The target is an HTH MerR-type domain-containing protein from Lactobacillus, possibly a single domain of it: MTKYHIKDVSETMGISVYTLRYYEKIGVLSFVKRDENGVREFEPRDLVTLNTIECLKKTDMPLKDIKNYLNLIDDGISSADERLQMFVDQK

The starting binder is a nanobody (VHH): QVQLVESGGGLVQAGGSLRLSCAASGITFSDWDMAWYRQDPGKQRALVARIYTDLGTDYDDSVKGRFTISRDNAKNTVHLQMNSLKPEDTAVYYCNAVNEDLRKGYWGQGTQVTVSS

The two are predicted to dock like this:
Amino acid sequence: MTKYHIKDVSETMGISVYTLRYYEKIGVLSFVKRDENGVREFEPRDLVTLNTIECLKKTDMPLKDIKNYLNLIDDGISSADERLQMFVDQK
Amino acid sequence: QVQLVESGGGLVQAGGSLRLSCAASGITFSDWDMAWYRQDPGKQRALVARIYTDLGTDYDDSVKGRFTISRDNAKNTVHLQMNSLKPEDTAVYYCNAVNEDLRKGYWGQGTQVTVSS
């Protein structure tokens, strides 16, 4: 099972740790799990969601609307698989 | 050795207050995010409140307005002020310390809070 830590996510996706924490606080990124010791663990599906958030931000969509959008398509972005990981790696 | 030692738990009547304390040793305390979790019998630990190194805070919705987390970096302590206590607040409360850069986390031994009706 592939897991990523917040610093690695930040470097790979070019999103500051402060921005990632802010996304979590406002509920756009509320699905990120923590391990048994409380350390954040990102899964491939979380990285797909982050990429979607960043793409929507480029269209000047407010974060409130991005959150609503993500809630509406949650079933459509339910799987984390190797193809989704390839999208993250290509960015 | 990293040690987190909780204190301040006990029995209190509904509507009362308790102040939990957690003393940390063996870490550079100011570099660690601190949190209080609770555990009900047969369940996994659940976040109650977190205070980050920059003093930002997160609270579970059920305790907002009633509980306040704070930290004293000079004394290496984190506190949870628990006001307007309800019987459903009854649980074992655990102190947690996390350093995301080191990818490490530690737990205290827990302190029992019991709220009688």

The site takes in the target's helical residues Ile6, Lys7, Asp8, Tyr18, Arg21, Tyr22 and Lys25, along with loop residues His5, Arg34 and Glu36 through Arg40. The nanobody meets it mainly with CDR2 and CDR3. Residues are numbered sequentially along each chain, with no antibody scheme. All structures and effects on binding are computed, and none has been tested experimentally. Each design is compared with the parent, the best design up to that point.

What does Y52H do in CDR2? The modelled interface deteriorates. The binder's Tyr52 lies against the target's Arg21 and hydrogen-bonds to Arg40, whereas the shorter histidine does neither and rests on Glu24. The salt bridge from binder Asp58 to target Lys25 also disappears, so the cost may arise partly away from the mutation.

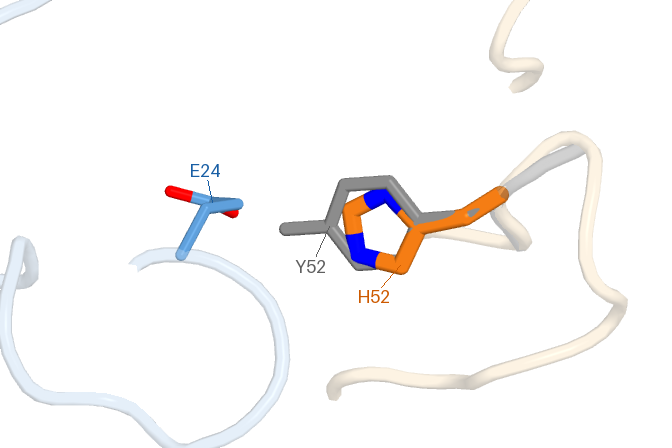
Y52H beside target Glu24, with the old binder laid onto the new pose; in the close-ups the old side chain is gray, the new one orange and target residues blue. Each close-up shows one of several predicted models, with close polar atoms joined by dashes; only those that persist from model to model count as bonds in the text.

How does E100D fare in CDR3? It comes out behind in the prediction. The binder's Glu100 packs against target Ile6 and Arg40 and forms salt bridges with Arg34 and Arg40. Aspartate, one carbon shorter, stays with Ile6 and Arg40 and adds a hydrogen bond to the Arg40 backbone, but pairs with Arg21 in place of Arg34. Binder Tyr52 and Asp58 lose their links to Arg40 and Lys25. Reach appears to matter as well as charge.

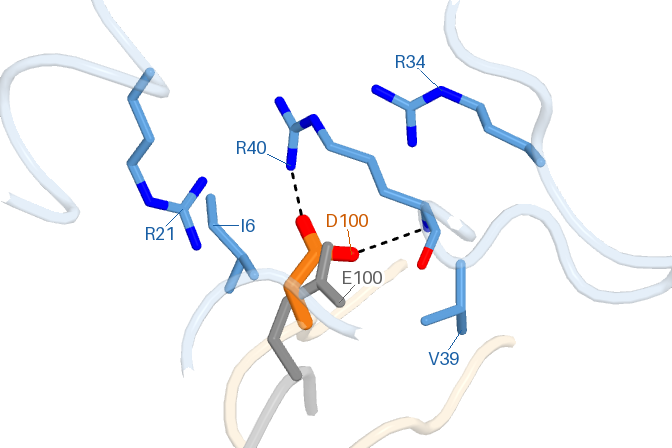
E100D among target Ile6, Arg21, Arg34, Val39 and Arg40.

What about Y52M, back in CDR2? The prediction is essentially unchanged, and the parent stays. Methionine lacks tyrosine's hydrogen bond to target Arg40, but its flexible chain lies along Arg21, Glu24 and Lys25. Binder Glu100 gains contact with Val39 while losing its Ile6 packing and Arg40 salt bridge, and Asp58 parts from Lys25. The broader packing may offset these losses.

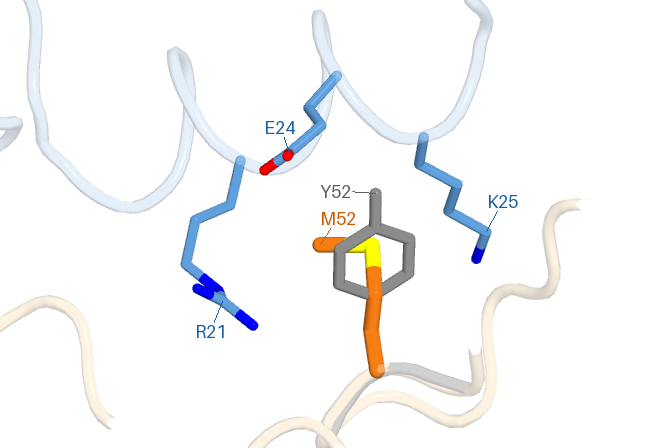
Y52M with target Arg21, Glu24 and Lys25, the old binder laid onto the new pose.

What follows from G105A in CDR3? The modelled interface gets worse. The binder's Gly105 only grazes target Asn37 and Val39, and alanine's methyl group settles against Asn37. Framework Trp107 then trades its hydrogen bond to the target's Glu36 backbone for one to Asn37, and the Tyr52 bond to Arg40 and the Asp58 bridge to Lys25 are lost. Even a small side chain here may shift how the nanobody sits.

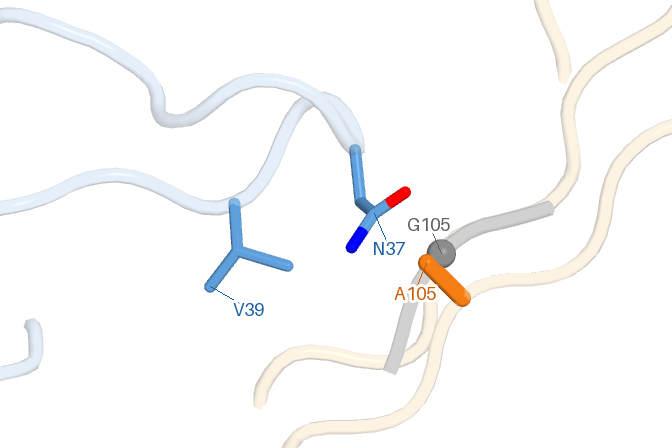
G105A next to target Asn37 and Val39.

How does the design with V98H, also in CDR3, compare? It falls far behind in the prediction. Like the binder's Val98, histidine packs on target Gly38 and Val39. It adds hydrogen bonds to Arg34 and the Gly38 backbone, while binder Glu100 picks up Val39. These gains do not explain the result, though a larger, polar ring may be costly to bury against this loop.

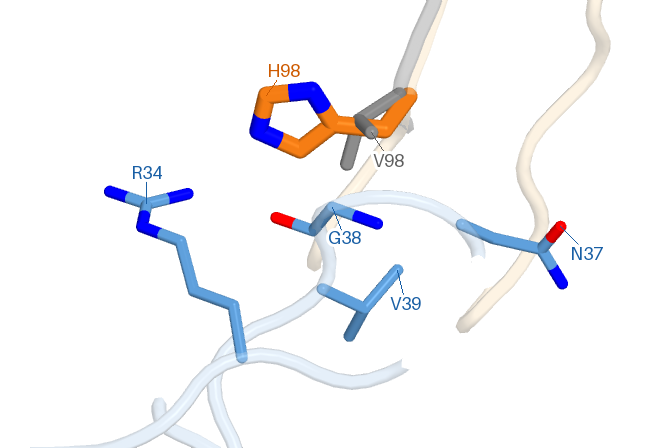
V98H with target Arg34, Asn37, Gly38 and Val39.

What is the effect of R103F in CDR3? The modelled interface deteriorates. The binder's Arg103 rests on target His5 and forms a salt bridge with Asp8. Phenylalanine keeps the His5 contact but offers nothing polar to this edge of the site, which may count against it.

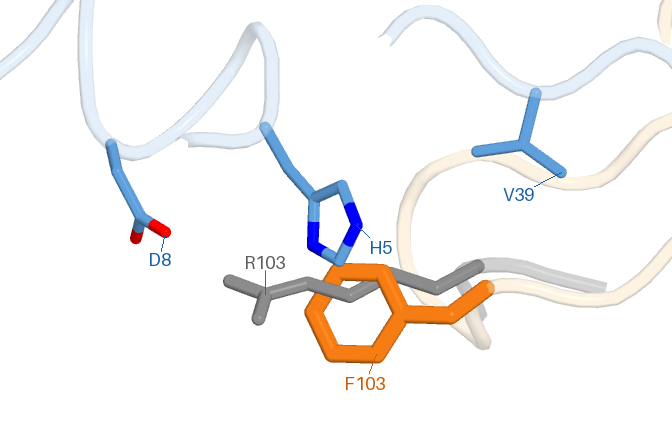
R103F near target His5, Asp8 and Val39.

And R103K at the same position? This design comes out level in the prediction, so Arg103 stays. Lysine also packs on target His5 and also lacks the Asp8 salt bridge. Losing that bridge therefore cannot by itself explain phenylalanine's result, and a polar or charged tip may be enough.

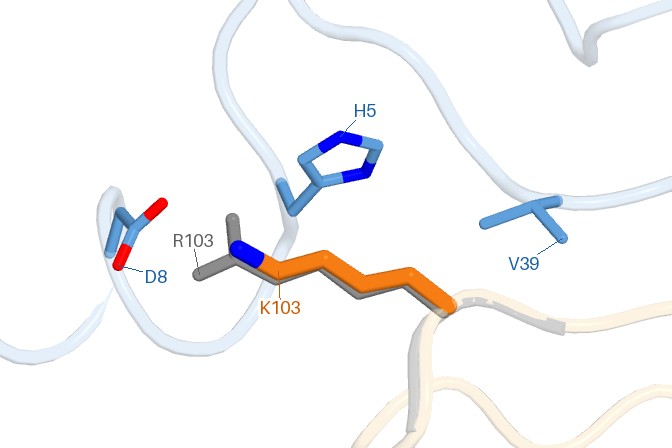
R103K near target His5, Asp8 and Val39.

What happens with G105T? The modelled interface deteriorates sharply. Where the binder's glycine brushed target Asn37 and Val39, there are no dependable contacts to compare, because the model cannot place this variant with confidence. Taken with alanine, the result suggests either little room for a side chain or a backbone shape that needs glycine.

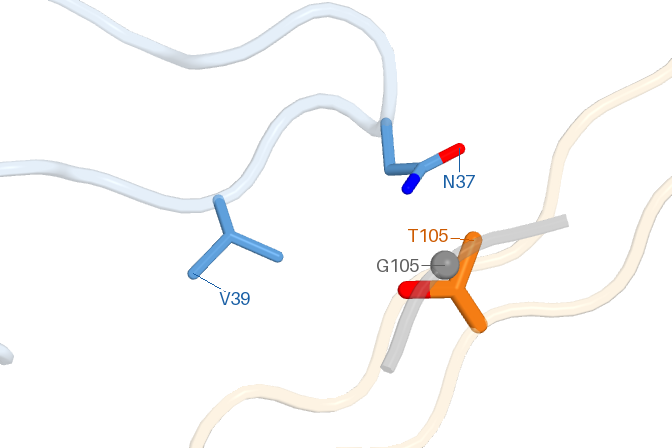
G105T with target Asn37 and Val39.

How does Y52P perform in CDR2? The modelled interface improves, and this design becomes the parent. Proline gives up tyrosine's hydrogen bond to target Arg40 and only skims Arg21. The gains appear next door, where binder Asp54 now packs on Tyr18, and binder Leu55 on Tyr18 and Arg21. Proline restricts the backbone and may shape CDR2 to bring these neighbours against the helix, an effect not seen with histidine or methionine.

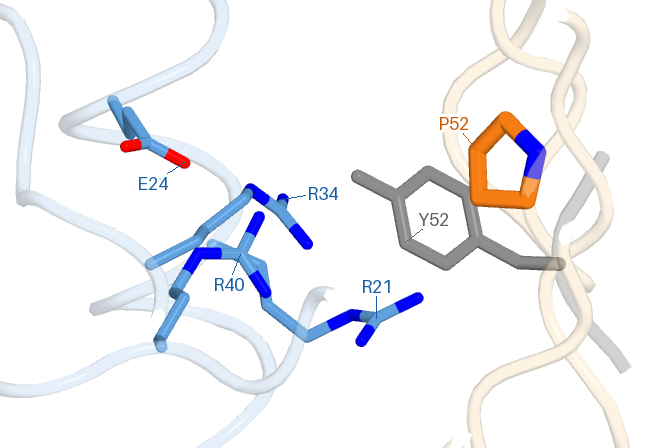
Y52P with target Arg21, Glu24, Arg34 and Arg40.

With Pro52 carried forward, what does E100R do? It comes out far behind in the prediction. In the parent, Glu100 packs on target Ile6 and Arg40, pairs with Arg34 and Arg40, and hydrogen-bonds to the Arg40 backbone. The variant has no reliable modelled placement. Putting a positive charge among the target's arginines plausibly turns attraction into repulsion.

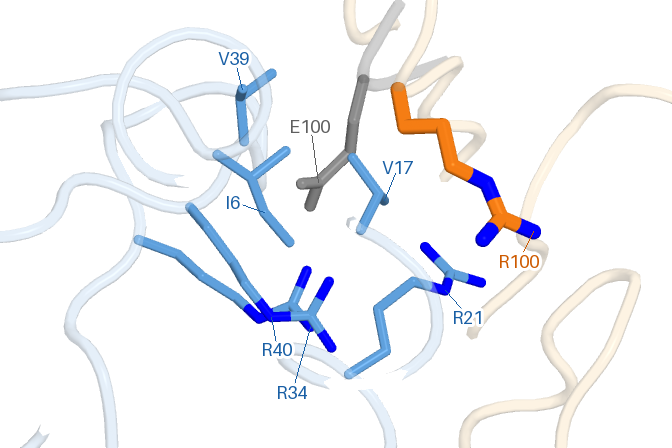
E100R laid onto the earlier design's pose, with target Ile6, Val17, Arg21, Arg34, Val39 and Arg40.

Where does R103Y leave the design? The modelled interface is about as good as before, and the parent is kept. Tyrosine loses arginine's salt bridge to target Asp8 but packs on Lys7 as well as His5, while binder Glu100 gains a bridge to Arg21. A positive charge thus seems optional. Arginine, lysine and tyrosine all have a polar end that phenylalanine lacks, although tyrosine is tested in a different parent.

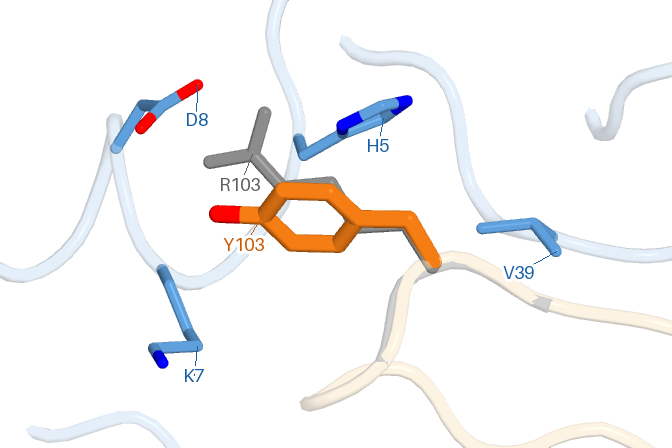
R103Y with target His5, Lys7, Asp8 and Val39.

What comes of R50N in CDR2? The design drops behind in the prediction. The binder's Arg50 sits close to target Arg34, a pairing of like charges, and asparagine makes no lasting contact with the target. Binder Glu100 and Arg103 gain hydrogen bonds to His5, so the listed changes do not account for the decline. Arginines can stack despite their charge, and Arg50 may help in that way or by supporting nearby binder residues.

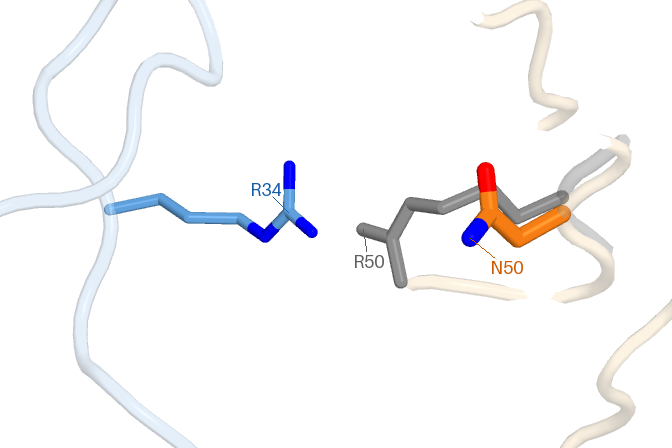
R50N opposite target Arg34.

How does D58S, at the end of CDR2, turn out? The modelled interface worsens. The binder's Asp58 forms a salt bridge with target Lys25, while the smaller, neutral serine holds no stable contact. With nothing else changing in the contacts, this suggests that the charge pair is useful.

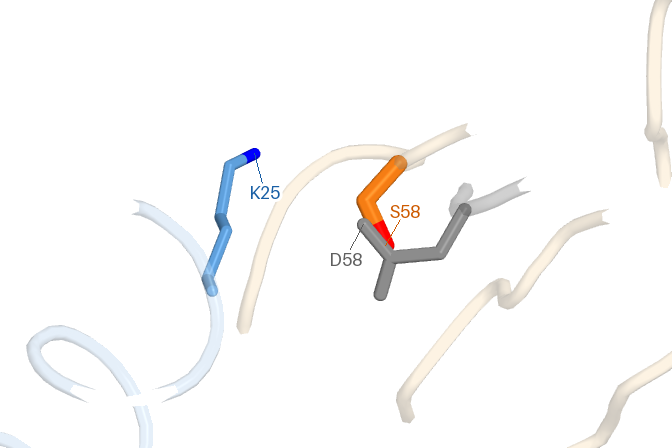
D58S opposite target Lys25.

What does G105T do in the parent that carries Pro52? It again lands far behind in the prediction. Glycine's light touch on target Asn37 and Val39 gives way to a complex too uncertain to interpret. The change in CDR2 seems not to make this CDR3 position any more tolerant of a branched side chain.

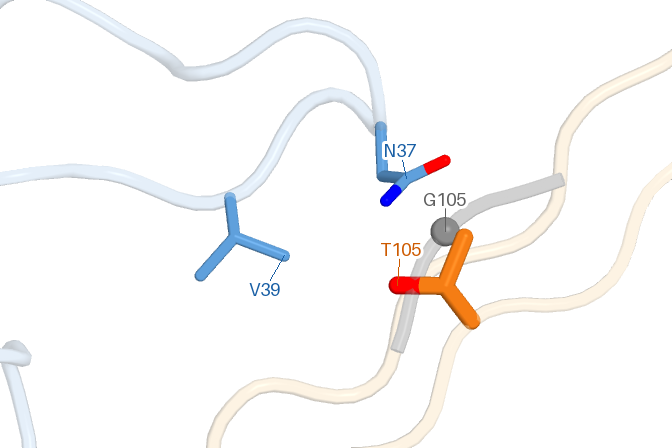
G105T in the Pro52 design, with target Asn37 and Val39.

What is the result of D54S in CDR2? The design comes out ahead in the prediction and becomes the parent. The binder's Asp54 packs on target Tyr18 and forms a salt bridge with Arg21, whereas serine merely brushes Tyr18. Lost contacts alone do not explain a gain. A small, neutral residue may fit more easily here and avoid the cost of stripping water from a charged group.

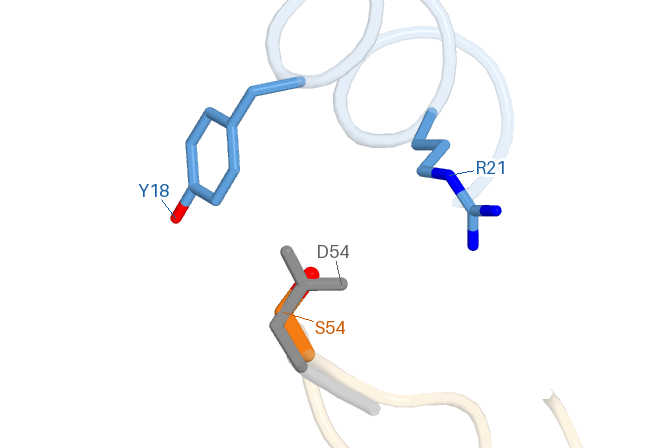
D54S beside target Tyr18 and Arg21.

With Ser54 in place, what does S54R do? The modelled interface deteriorates, and serine stays. Arginine packs against target Tyr18, which serine hardly reaches, but it also brings bulk and positive charge near Arg21. Both aspartate and arginine make more contact than serine and fare worse, consistent with a position that prefers something small and uncharged.

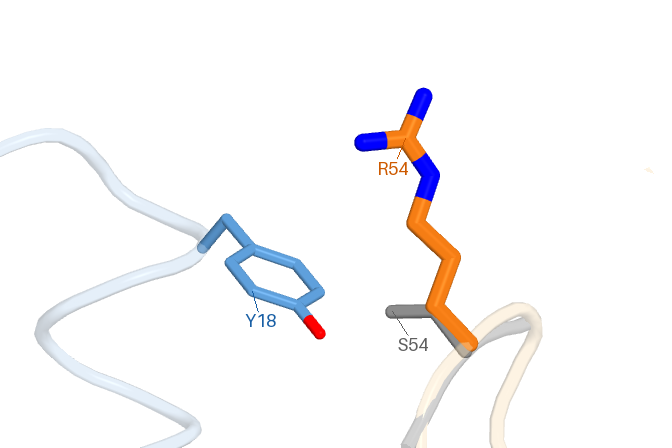
S54R beside target Tyr18.

The best design overall carries Y52P and D54S and comes out ahead of the start in the prediction: QVQLVESGGGLVQAGGSLRLSCAASGITFSDWDMAWYRQDPGKQRALVARIPTSLGTDYDDSVKGRFTISRDNAKNTVHLQMNSLKPEDTAVYYCNAVNEDLRKGYWGQGTQVTVSS

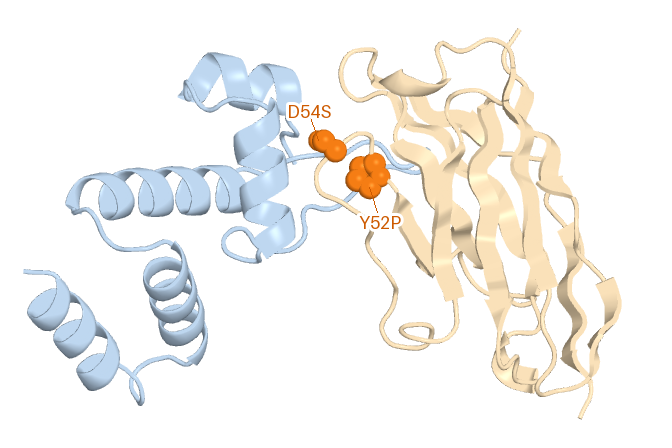
The whole final complex, with the target pale blue, the binder pale orange and the side chains that differ from the start shown as orange spheres.

The final interface is modelled with moderate confidence. On the target's helix, the predictions favor a CDR2 with proline at 52 and a small, neutral serine at 54, where binder Leu55 lies across Tyr18, Arg21 and Tyr22. Acidic binder residues meet the target's positive charges: Asp33 in CDR1 pairs with Arg21, Asp58 with Lys25, and Glu100 with Arg34 and Arg40. Position 100 appears to need both the charge and the length of glutamate.

Along the target's loop, the predictions favor compact, nonpolar Val98 against Gly38 and Val39, glycine at 105, and Arg50 despite its nearness to Arg34. Binder Asn96 and Trp107 hydrogen-bond to this loop's backbone, and Leu55 and Thr57 use their own backbones to bond to Lys25, but these positions, like Asp33, are untested by mutation. Position 103 accepts a large side chain with a polar end against His5.

Above all, the predictions argue against a positive charge at 100, histidine at 98 and added bulk at 105. They also disfavor histidine at 52, a charge at 54, phenylalanine at 103, and giving up Arg50 or Asp58.